# Designing a minibinder against a Leuconostoc CPBP metalloprotease

The target is a CPBP family intramembrane metalloprotease from Leuconostoc, possibly a single domain of it. The site is mostly helical and largely hydrophobic, with scattered polar and acidic side chains.

Target sequence: MNWVLPAIFGQTEDIGLNQQIIENMFHQGGIVSLLFKFDMVITAPIIEEIFYRGILFEEAKSLGKVVQFVWPTLVFAAIHSPSTPNQWTVYLTGGVLLMVIRLITKKLQYTVMFHMGHNLMSVMGL

The starting binder has 92 residues and meets the target through two helices and a C-terminal tail.

Starting sequence: PDPDEEPKRLVEEQISLLKEVVEIGIGVVLFAKDKKSRREAFEPLLKIHDKFLIILVRLYFSINDDDDHDDDDDEEEEEEIEEVAPQIFKLF

Predicted starting complex, target first:
């Protein structure tokens, strides 16, 4: 389990107790864990791609092609609150990959599908 | 109140919210043609998802804390729910 689980459990000190609650919700099984995992795999990728690859990407178009690529990618990575260079590398790589798919396919549905697949693999421990 | 009733009610509400978020979200992914259409739909999507996350955390406490609950803990539990739900959103 690569970057998703470390990001869930290794974040800011302000959520130390909250981090334990989140970890319990993920691992305890039952309906809470099922709904949480469904949100991670299906719902969140839809919302994130609509924002980063659908809205922010298009809004940055007037600022030039470099900004159009780099700005949504940086914001995507920064929002995940990476605390180490390795975590930054993970989120930036994911963001670059999603942006490349956006540029090649020109359709959100493919970036959403890739994002969902990645999160499914992370939830399954692959 | 029946201790089994609240978890069932929360699950039903969560499934309803989840269905709505996914339906609206997929509609935007497949059919919205420009950034303006996406922005108009995005704020309602976030509100529905935020409510889903809040209720998910409330469901967690409803299931895991029933026997140890007393009146003083209700207000502290609501404060924890309001703190935890936004942190879940950051993870995605």
């Amino acid at each position: 389990m690569n970057w998703v689980l470390p990001a869930i459990f290794g974040q800011t000190e302000d959520i130390g107790l909250n981090q334990q609650i989140i970890e319990n919700m993920f691992h305890q099984g039952g309906i809470v864990s099922l709904l949480f995992k469904f949100d991670m795999v299906i719902t969140a990728p839809i919302i994130e791609e609509i924002f980063y690859r659908g809205i922010l990407f298009e809004e940055a178009k007037s600022l030039g092609k470099v900004v159009q690529f780099v700005w949504p990618t940086l914001v995507f990575a920064a929002i995940h609150s990476p605390s180490t260079p390795n975590q930054w590398t993970v989120y930036l790589t994911g963001g670059v990959l999603l942006m490349v798919i956006r540029l090649i396919t020109k359709k959100l549905q493919y970036t959403v599908m890739f994002h969902m697949g990645h999160n499914l693999m992370s939830v399954m421990g692959l | 109140p029946d201790p089994d009733e609240e978890p069932k009610r929360l699950v039903e509400e969560q499934i309803s919210l989840l269905k709505e978020v996914v339906e609206i979200g997929i509609g935007v992914v497949l059919f919205a043609k420009d950034k303006k259409s996406r922005r108009e739909a995005f704020e309602p999507l976030l509100k529905i998802h935020d409510k889903f996350l809040i209720i998910l955390v409330r469901l967690y406490f409803s299931i895991n804390d029933d026997d140890d609950h007393d009146d003083d803990d209700d207000e502290e539990e609501e404060e924890e729910i309001e703190e935890v739900a936004p942190q879940i959103f950051k993870l995605f």

All structures here are computer models, and every outcome is predicted from them rather than measured. Each trial makes its swaps in the reference, the best binder so far. Swaps always name binder residues, and target residues are marked as such.

## Trial 1: F42Y, V84I, L91M

In the binder's second helix, F42 rests on target I47, I50, F51 and I55. In the tail, V84 meets target N18, I21 and I22, and L91 meets target I8 and I22. This variant's predicted binding is on par with the reference's.

Y42 loses target I50, I84 keeps the same partners, and M91 adds target A7. These conservative swaps probably trade like for like, and the starting design remains the reference.

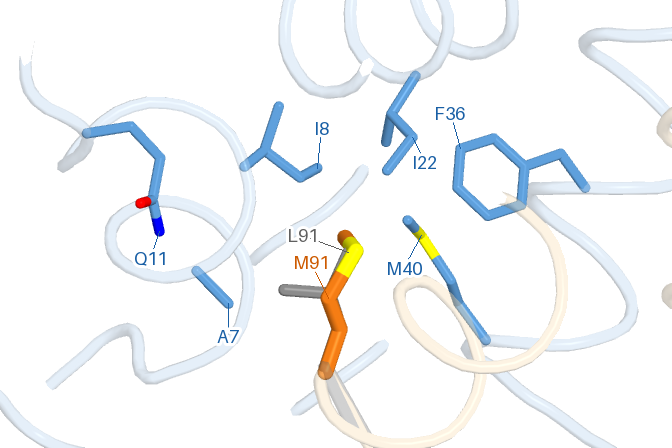
L91M near target A7, I8 and I22, with the old side chain gray, the new one orange and target residues blue. In every panel, a dashed line is a polar contact in that particular model; some don't hold up in repeat predictions, and the text doesn't count them.

## Trial 2: G25P, I26R, I88V

In the first helix, G25 grazes target I46 and I50, and I26 grazes target I46. The tail's I88 lies against target I22, M25 and F36. Honestly, this mutant looks like a large step backward in the predictions, and it is dropped.

P25 presses on both target isoleucines, R26 finds no steady partner, and V88 loses target M25. Binder V11 and V29 also lose contacts. Proline may distort the helix or crowd a close approach, and arginine suits an oily surface poorly, but the effects cannot be separated.

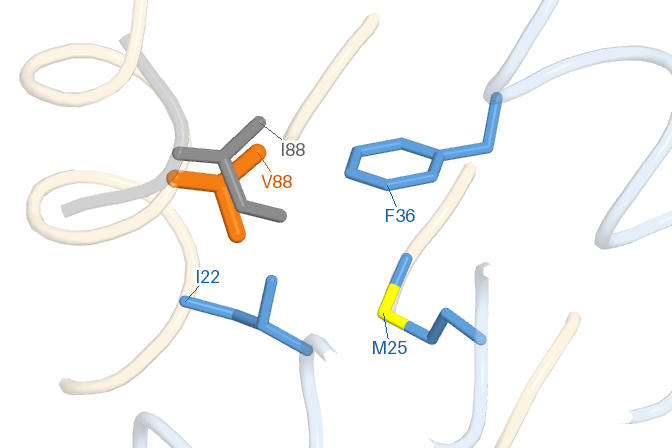
I88V with target I22, M25 and F36.

## Trial 3: L18V, N64T, Q87W

L18 in the first helix touches target F38, N64 in the second hydrogen-bonds to target Q28, and the tail's Q87 touches target I15. Binding is modelled for these swaps, which neither help nor hurt, so the reference stands.

V18 keeps its partner, and T64 loses the hydrogen bond. W87 adds target N18 and I22, while binder V84 loses target I22. Gains and losses may simply cancel.

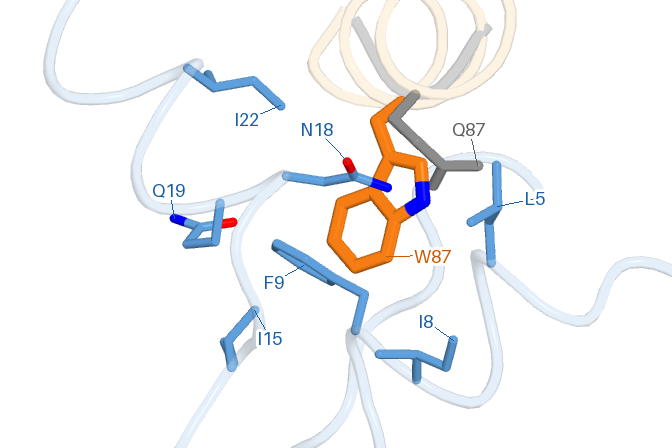
Q87W with target I15, N18 and I22.

## Trial 4: V29I, R39F, F92H

V29 sits among target I50, L108, Q109 and V112. R39 touches target I55 and forms a salt bridge with target E59. The terminal F92 contacts target F36, D39, M40 and A44. The variant's computed binding matches that of the reference, which is retained.

I29 adds target I46, F39 gives up the salt bridge, and H92 loses target F36 but keeps a backbone hydrogen bond to target H80. The salt bridge seems dispensable, unless added packing masks its loss.

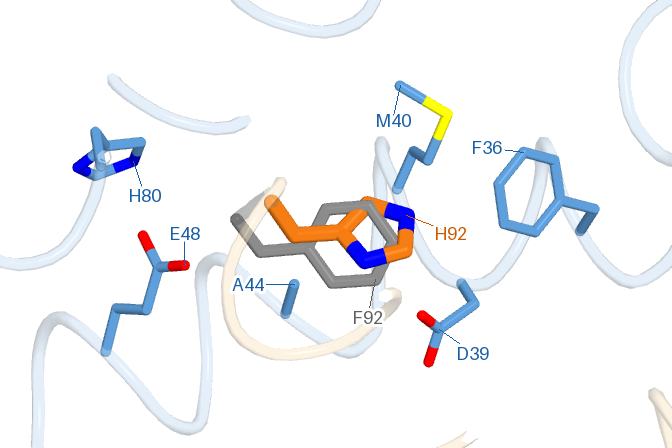
F92H with target F36, D39, M40, A44 and H80.

## Trial 5: V21S, V28I, F52W

V21 touches target T43, V28 touches target I50, and the second helix's F52 lies on target L35 and D39. In the model, this mutant looks like a wash and is set aside.

S21 only brushes target T43, while I28 and W52 keep their predecessors' partners. The extra bulk reaches nothing new, which may explain the lack of gain.

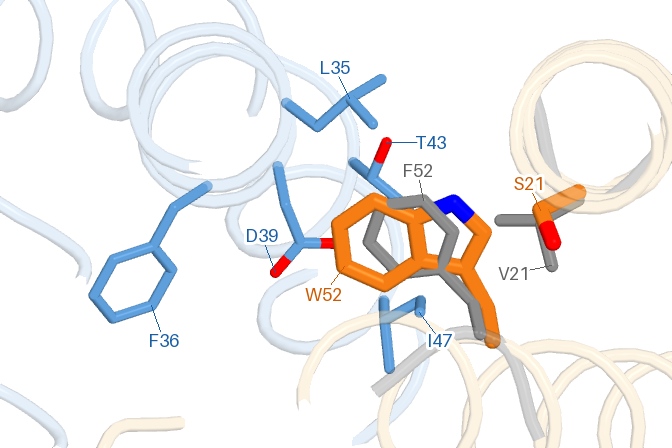
F52W and V21S with target L35, D39 and T43.

## Trial 6: R38M, L53Y

Both positions are in the second helix. R38 contacts target G54, I55 and L108 and hydrogen-bonds to the backbone of target G54, but lies near the like charge of target R102. L53 hardly reaches target D39. Together the swaps help predicted binding, and this design becomes the reference.

M38 keeps target G54 and I55 without the repulsion, and Y53 hydrogen-bonds to target D39. The first helix also gains contacts with target F38, T43 and I46. A neutral chain near a positive charge and a hydroxyl beside a carboxylate both make chemical sense, though neither swap is tested alone.

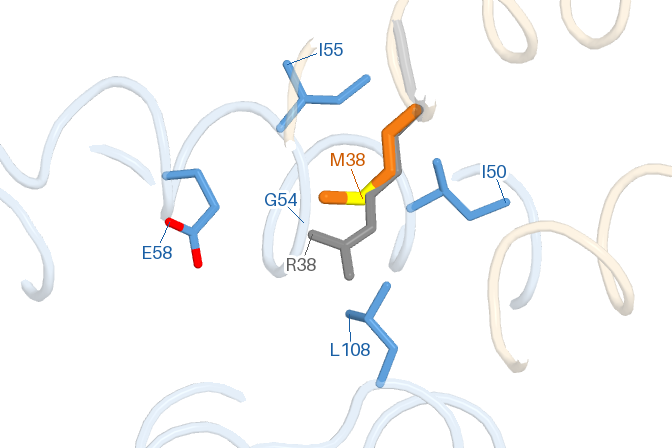
R38M with target G54, I55 and L108.

## Trial 7: F42H, L46R, I88R

F42 now contacts target I47, F51 and I55, L46 skims target I47, and I88 touches target I22. This variant's predicted binding is stronger than the reference's, so it takes over, carrying all three swaps forward.

The pose shifts. H42 lies against target I50, F51 and I55, R46 reaches target I8, and R88 makes a backbone-to-backbone hydrogen bond with target L126. Binder Y53, I54 and V57 gain target F36, I15 and L17, respectively, and the tail now lies along target H115 to L126. Neither arginine forms a salt bridge, so the gain plausibly comes from the new seating as a whole.

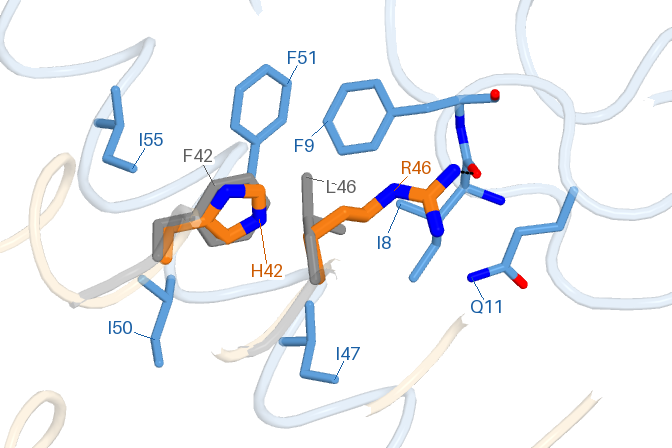
F42H and L46R with target I8, I50, F51 and I55.

## Trial 8: P7K, E80R, K90S

P7 in the first helix and E80 in a loop have no steady partners. The tail's K90 touches target V90, and its backbone hydrogen-bonds to target H118. The mutant looks like a wash in the predictions, leaving the reference in place.

None of the new residues holds a steady contact, and binder Y53 loses its hydrogen bond to target D39. The contacts do not explain why these losses are tolerated.

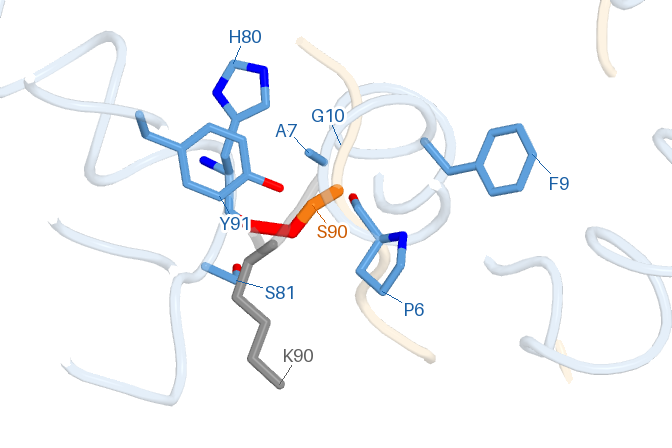
K90S near target H80, S81 and Y91, with the old binder laid onto the new pose.

## Trial 9: V21W, L56M

V21 fits against target T43 and I47, and L56 in the second helix against target M25, V32 and F36. Modelled together, these swaps hurt binding and are discarded.

W21 adds target I46, and M56 trades target V32 for L35. Despite some gains elsewhere, binder L18, I26 and H42 lose target T43, I46 and I50, respectively. Tryptophan may wedge the helices out of their fit, though methionine could also contribute.

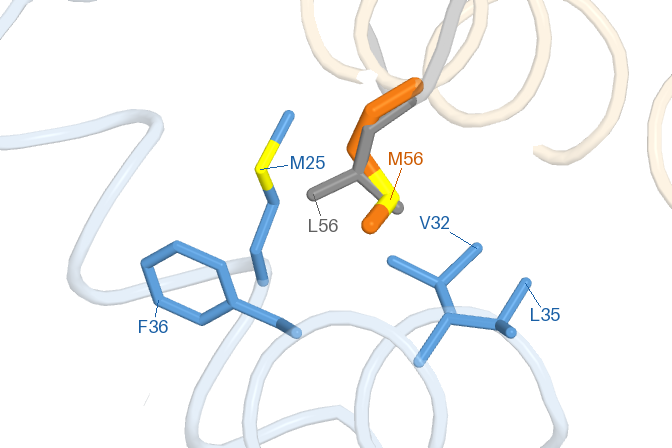
L56M with target M25, V32, L35 and F36.

## Trial 10: D34S, E83A

Both acidic residues sit in loops, with no lasting target contact. The variant is expected to bind about as well as the reference, which stays.

S34 and A83 are equally detached, so these charges probably matter little to the interface.

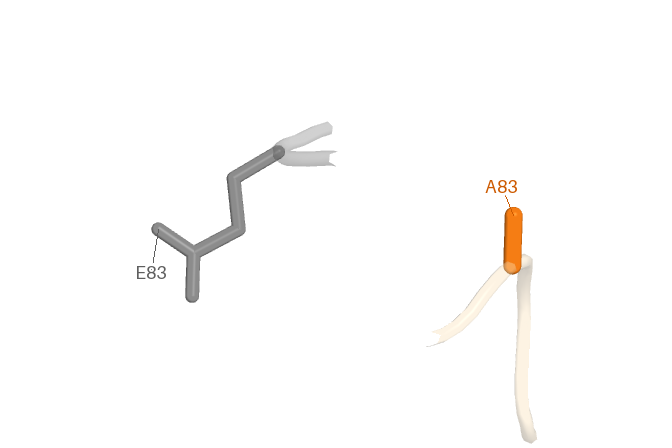
E83A, with the old binder laid onto the new pose and no target residue close enough to draw.

## Trial 11: V22I, L91Q

V22 touches target F38. L91 now meets target M40 and N119, with a backbone hydrogen bond to target S122. Honestly, the mutant's predicted binding looks unchanged, and it is not kept.

I22 extends to target I42 and T43, while Q91 keeps its side-chain partners but loses the hydrogen bond. Binder H42 also loses target I50, so the added packing may be offset.

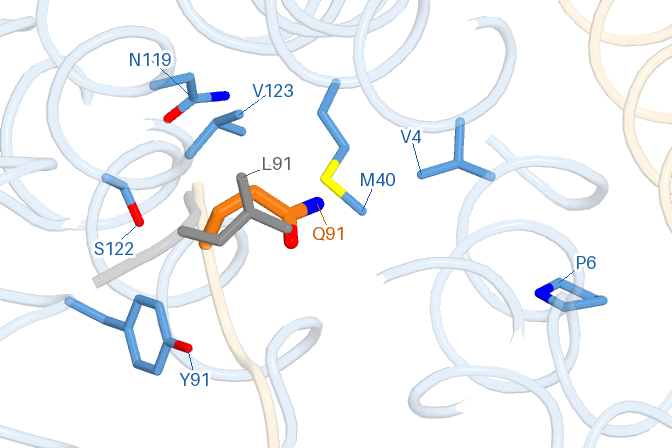
L91Q with target M40, N119 and S122.

## Trial 12: K35L, V57A, E83A

K35, early in the second helix, lies against target E58 and E59. V57 touches target L17, and E83 has no steady partner. These swaps neither help nor hurt computed binding, and the reference holds.

L35 keeps both glutamates and adds target I55. A57 only brushes target L17 and M25, and A83 remains free. The lysine had no salt bridge, which may be why its charge seems expendable.

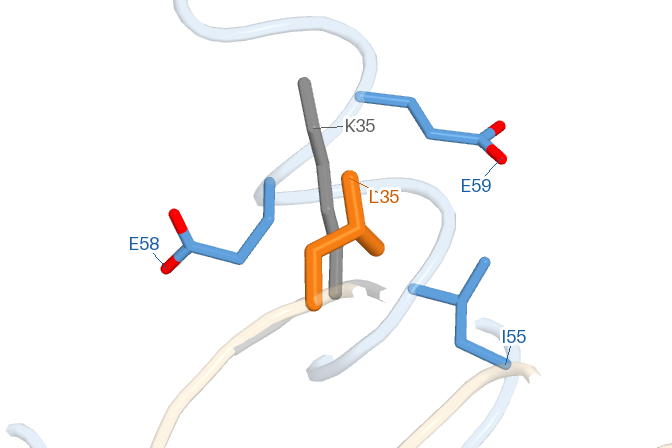
K35L with target I55, E58 and E59.

## Trial 13: D34S, K35L

D34 is off the interface, while K35 borders target E58 and E59. This variant's predicted binding is level with the reference's, so neither swap is adopted.

S34 stays clear, and L35 again adds target I55. With V57 intact this time, it seems unlikely that V57A was hiding a real benefit from the leucine.

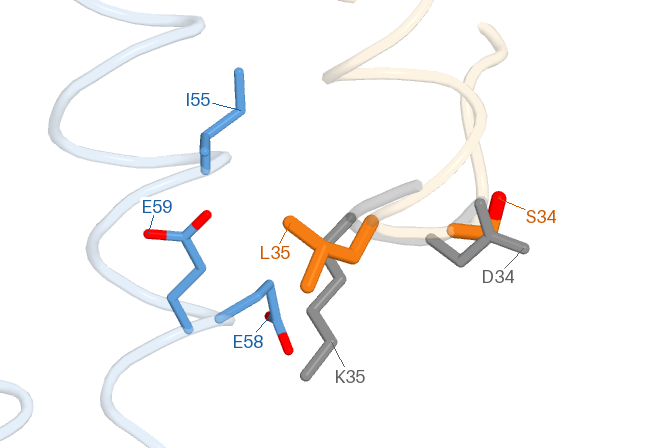
K35L and D34S with target I55, E58 and E59.

## Trial 14: D65G, F89M, F92L

The loop residue D65 has no steady partner. F89 contacts target H118, M121, S122 and L126, with backbone hydrogen bonds to the last two. F92 nestles among target F76, Y91, G94, L98, H115 and H118. The modelled mutant looks like a wash, and the reference is unchanged.

G65 stays free, M89 contacts target F26 and S122, and L92 makes only glancing contacts. Both tail positions lose their backbone hydrogen bonds. The contacts do not explain the even result, though the tail may have several comparable placements.

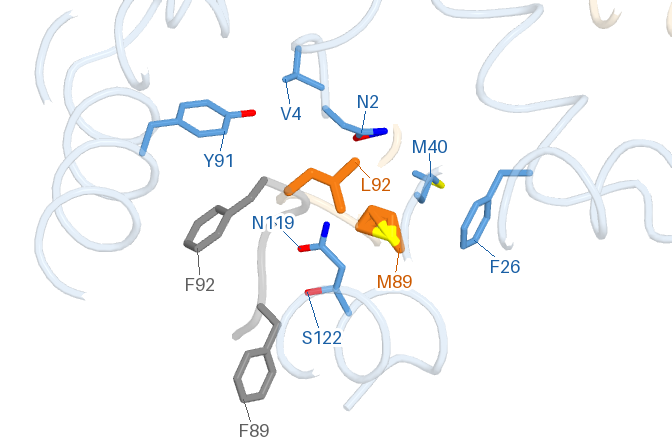
F92L and F89M with target F26, Y91, N119 and S122.

## Trial 15: Y60F, L91F, F92L

Y60 lies on target I21, N24, M25 and Q28, hydrogen-bonding to target N24. L91 meets target M40 and N119, and F92 occupies the pocket around target Y91 and H115. The swaps leave predicted binding about where it is and are not carried forward.

F60 loses the hydrogen bond but adds target V32. F91 adds packing against target F26, S122 and V123, while L92 keeps most of the pocket. Hydrophobic contact apparently makes up for what is lost.

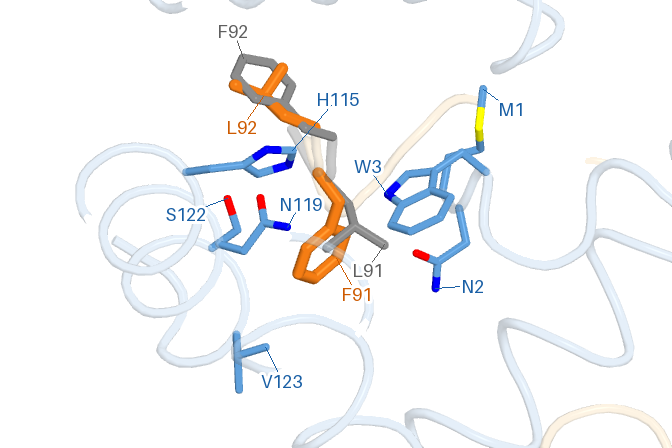
F92L and L91F with target H115, N119, S122 and V123.

## Trial 16: K35L, I54V, F89M

K35 borders target E58 and E59, I54 touches target I15, and F89 lies along target H118, M121, S122 and L126. The variant's computed binding is on par with that of the reference, which stays.

L35 adds target I55, V54 keeps its partner, and M89 loses only target L126. Methionine seems an adequate nonpolar substitute for the ring.

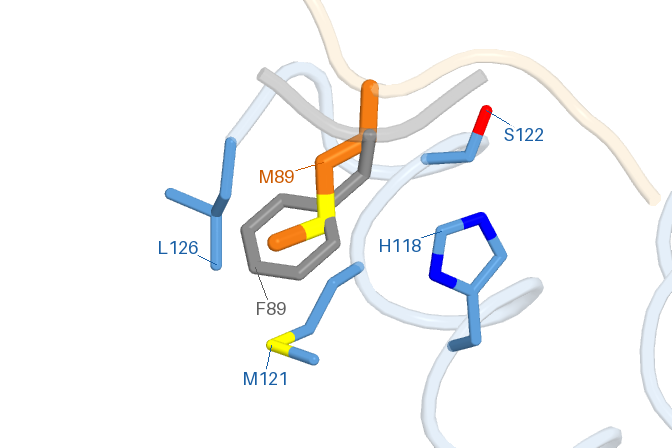
F89M with target H118, M121, S122 and L126.

## Trial 17: G25L, F89K

G25 sits just off target I46 and I50, and F89 holds the tail against target H118, M121, S122 and L126. This mutant looks like a large step backward in predicted binding and is dropped.

The pose shifts. L25 contacts target T43 and I46, while binder L18 loses target T43 and binder V21 loses target T43 and I47. K89 moves to target S81, Q87 and Y91. As with proline, replacing G25 may crowd the first helix, but a charge displacing the tail could also be responsible.

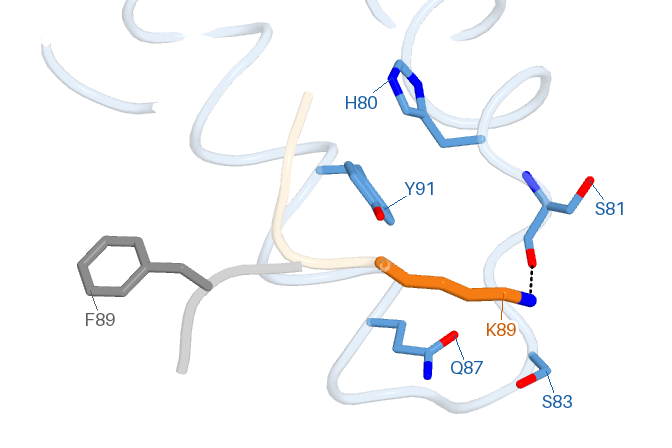
F89K with target S81, Q87 and Y91, with the old binder laid onto the new pose.

## What this target wants

The best design comes from trial 7 and differs from the start by R38M, F42H, L46R, L53Y and I88R. It is predicted to bind better than the start, with a confidently modelled interface.

Final sequence: PDPDEEPKRLVEEQISLLKEVVEIGIGVVLFAKDKKSMREAHEPLRKIHDKFYIILVRLYFSINDDDDHDDDDDEEEEEEIEEVAPQRFKLF

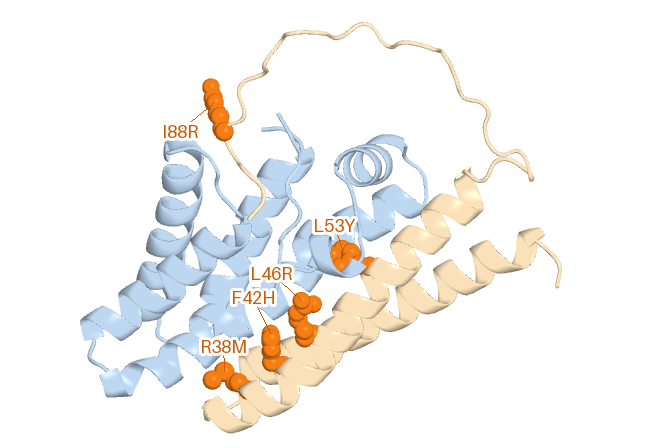
The final complex, with the target pale blue, the binder pale orange and side chains that differ from the start as orange spheres.

The predictions favor a close-fitting, nonpolar first helix, with binder L18, V21, V22, I26, V28 and V29 along the target's F38 to I50 stretch. Keep glycine at 25, since both designs replacing it fare far worse, although each carries other swaps.

On the second helix, they favor neutral M38 and H42 near target I55, with R46 reaching target I8. Binder H49 and Y53 offer hydrogen bonds to target D39, while F52, L56 and Y60 cover the target's I21 to F36 surface. The favored swaps arrive in groups and are best kept together.

In the tail, the favored design has R88, backbone hydrogen bonds to target H118, N119, S122 and L126, and nonpolar side chains at 89 and 92, where methionine and leucine, respectively, are tolerated. Binder positions 34, 35 and 83 show little to gain.

The predictions caution against a positive charge at 38 and against the combinations that put tryptophan at 21 with methionine at 56, arginine at 26, or lysine at 89. Extra contacts alone do not reliably improve a design.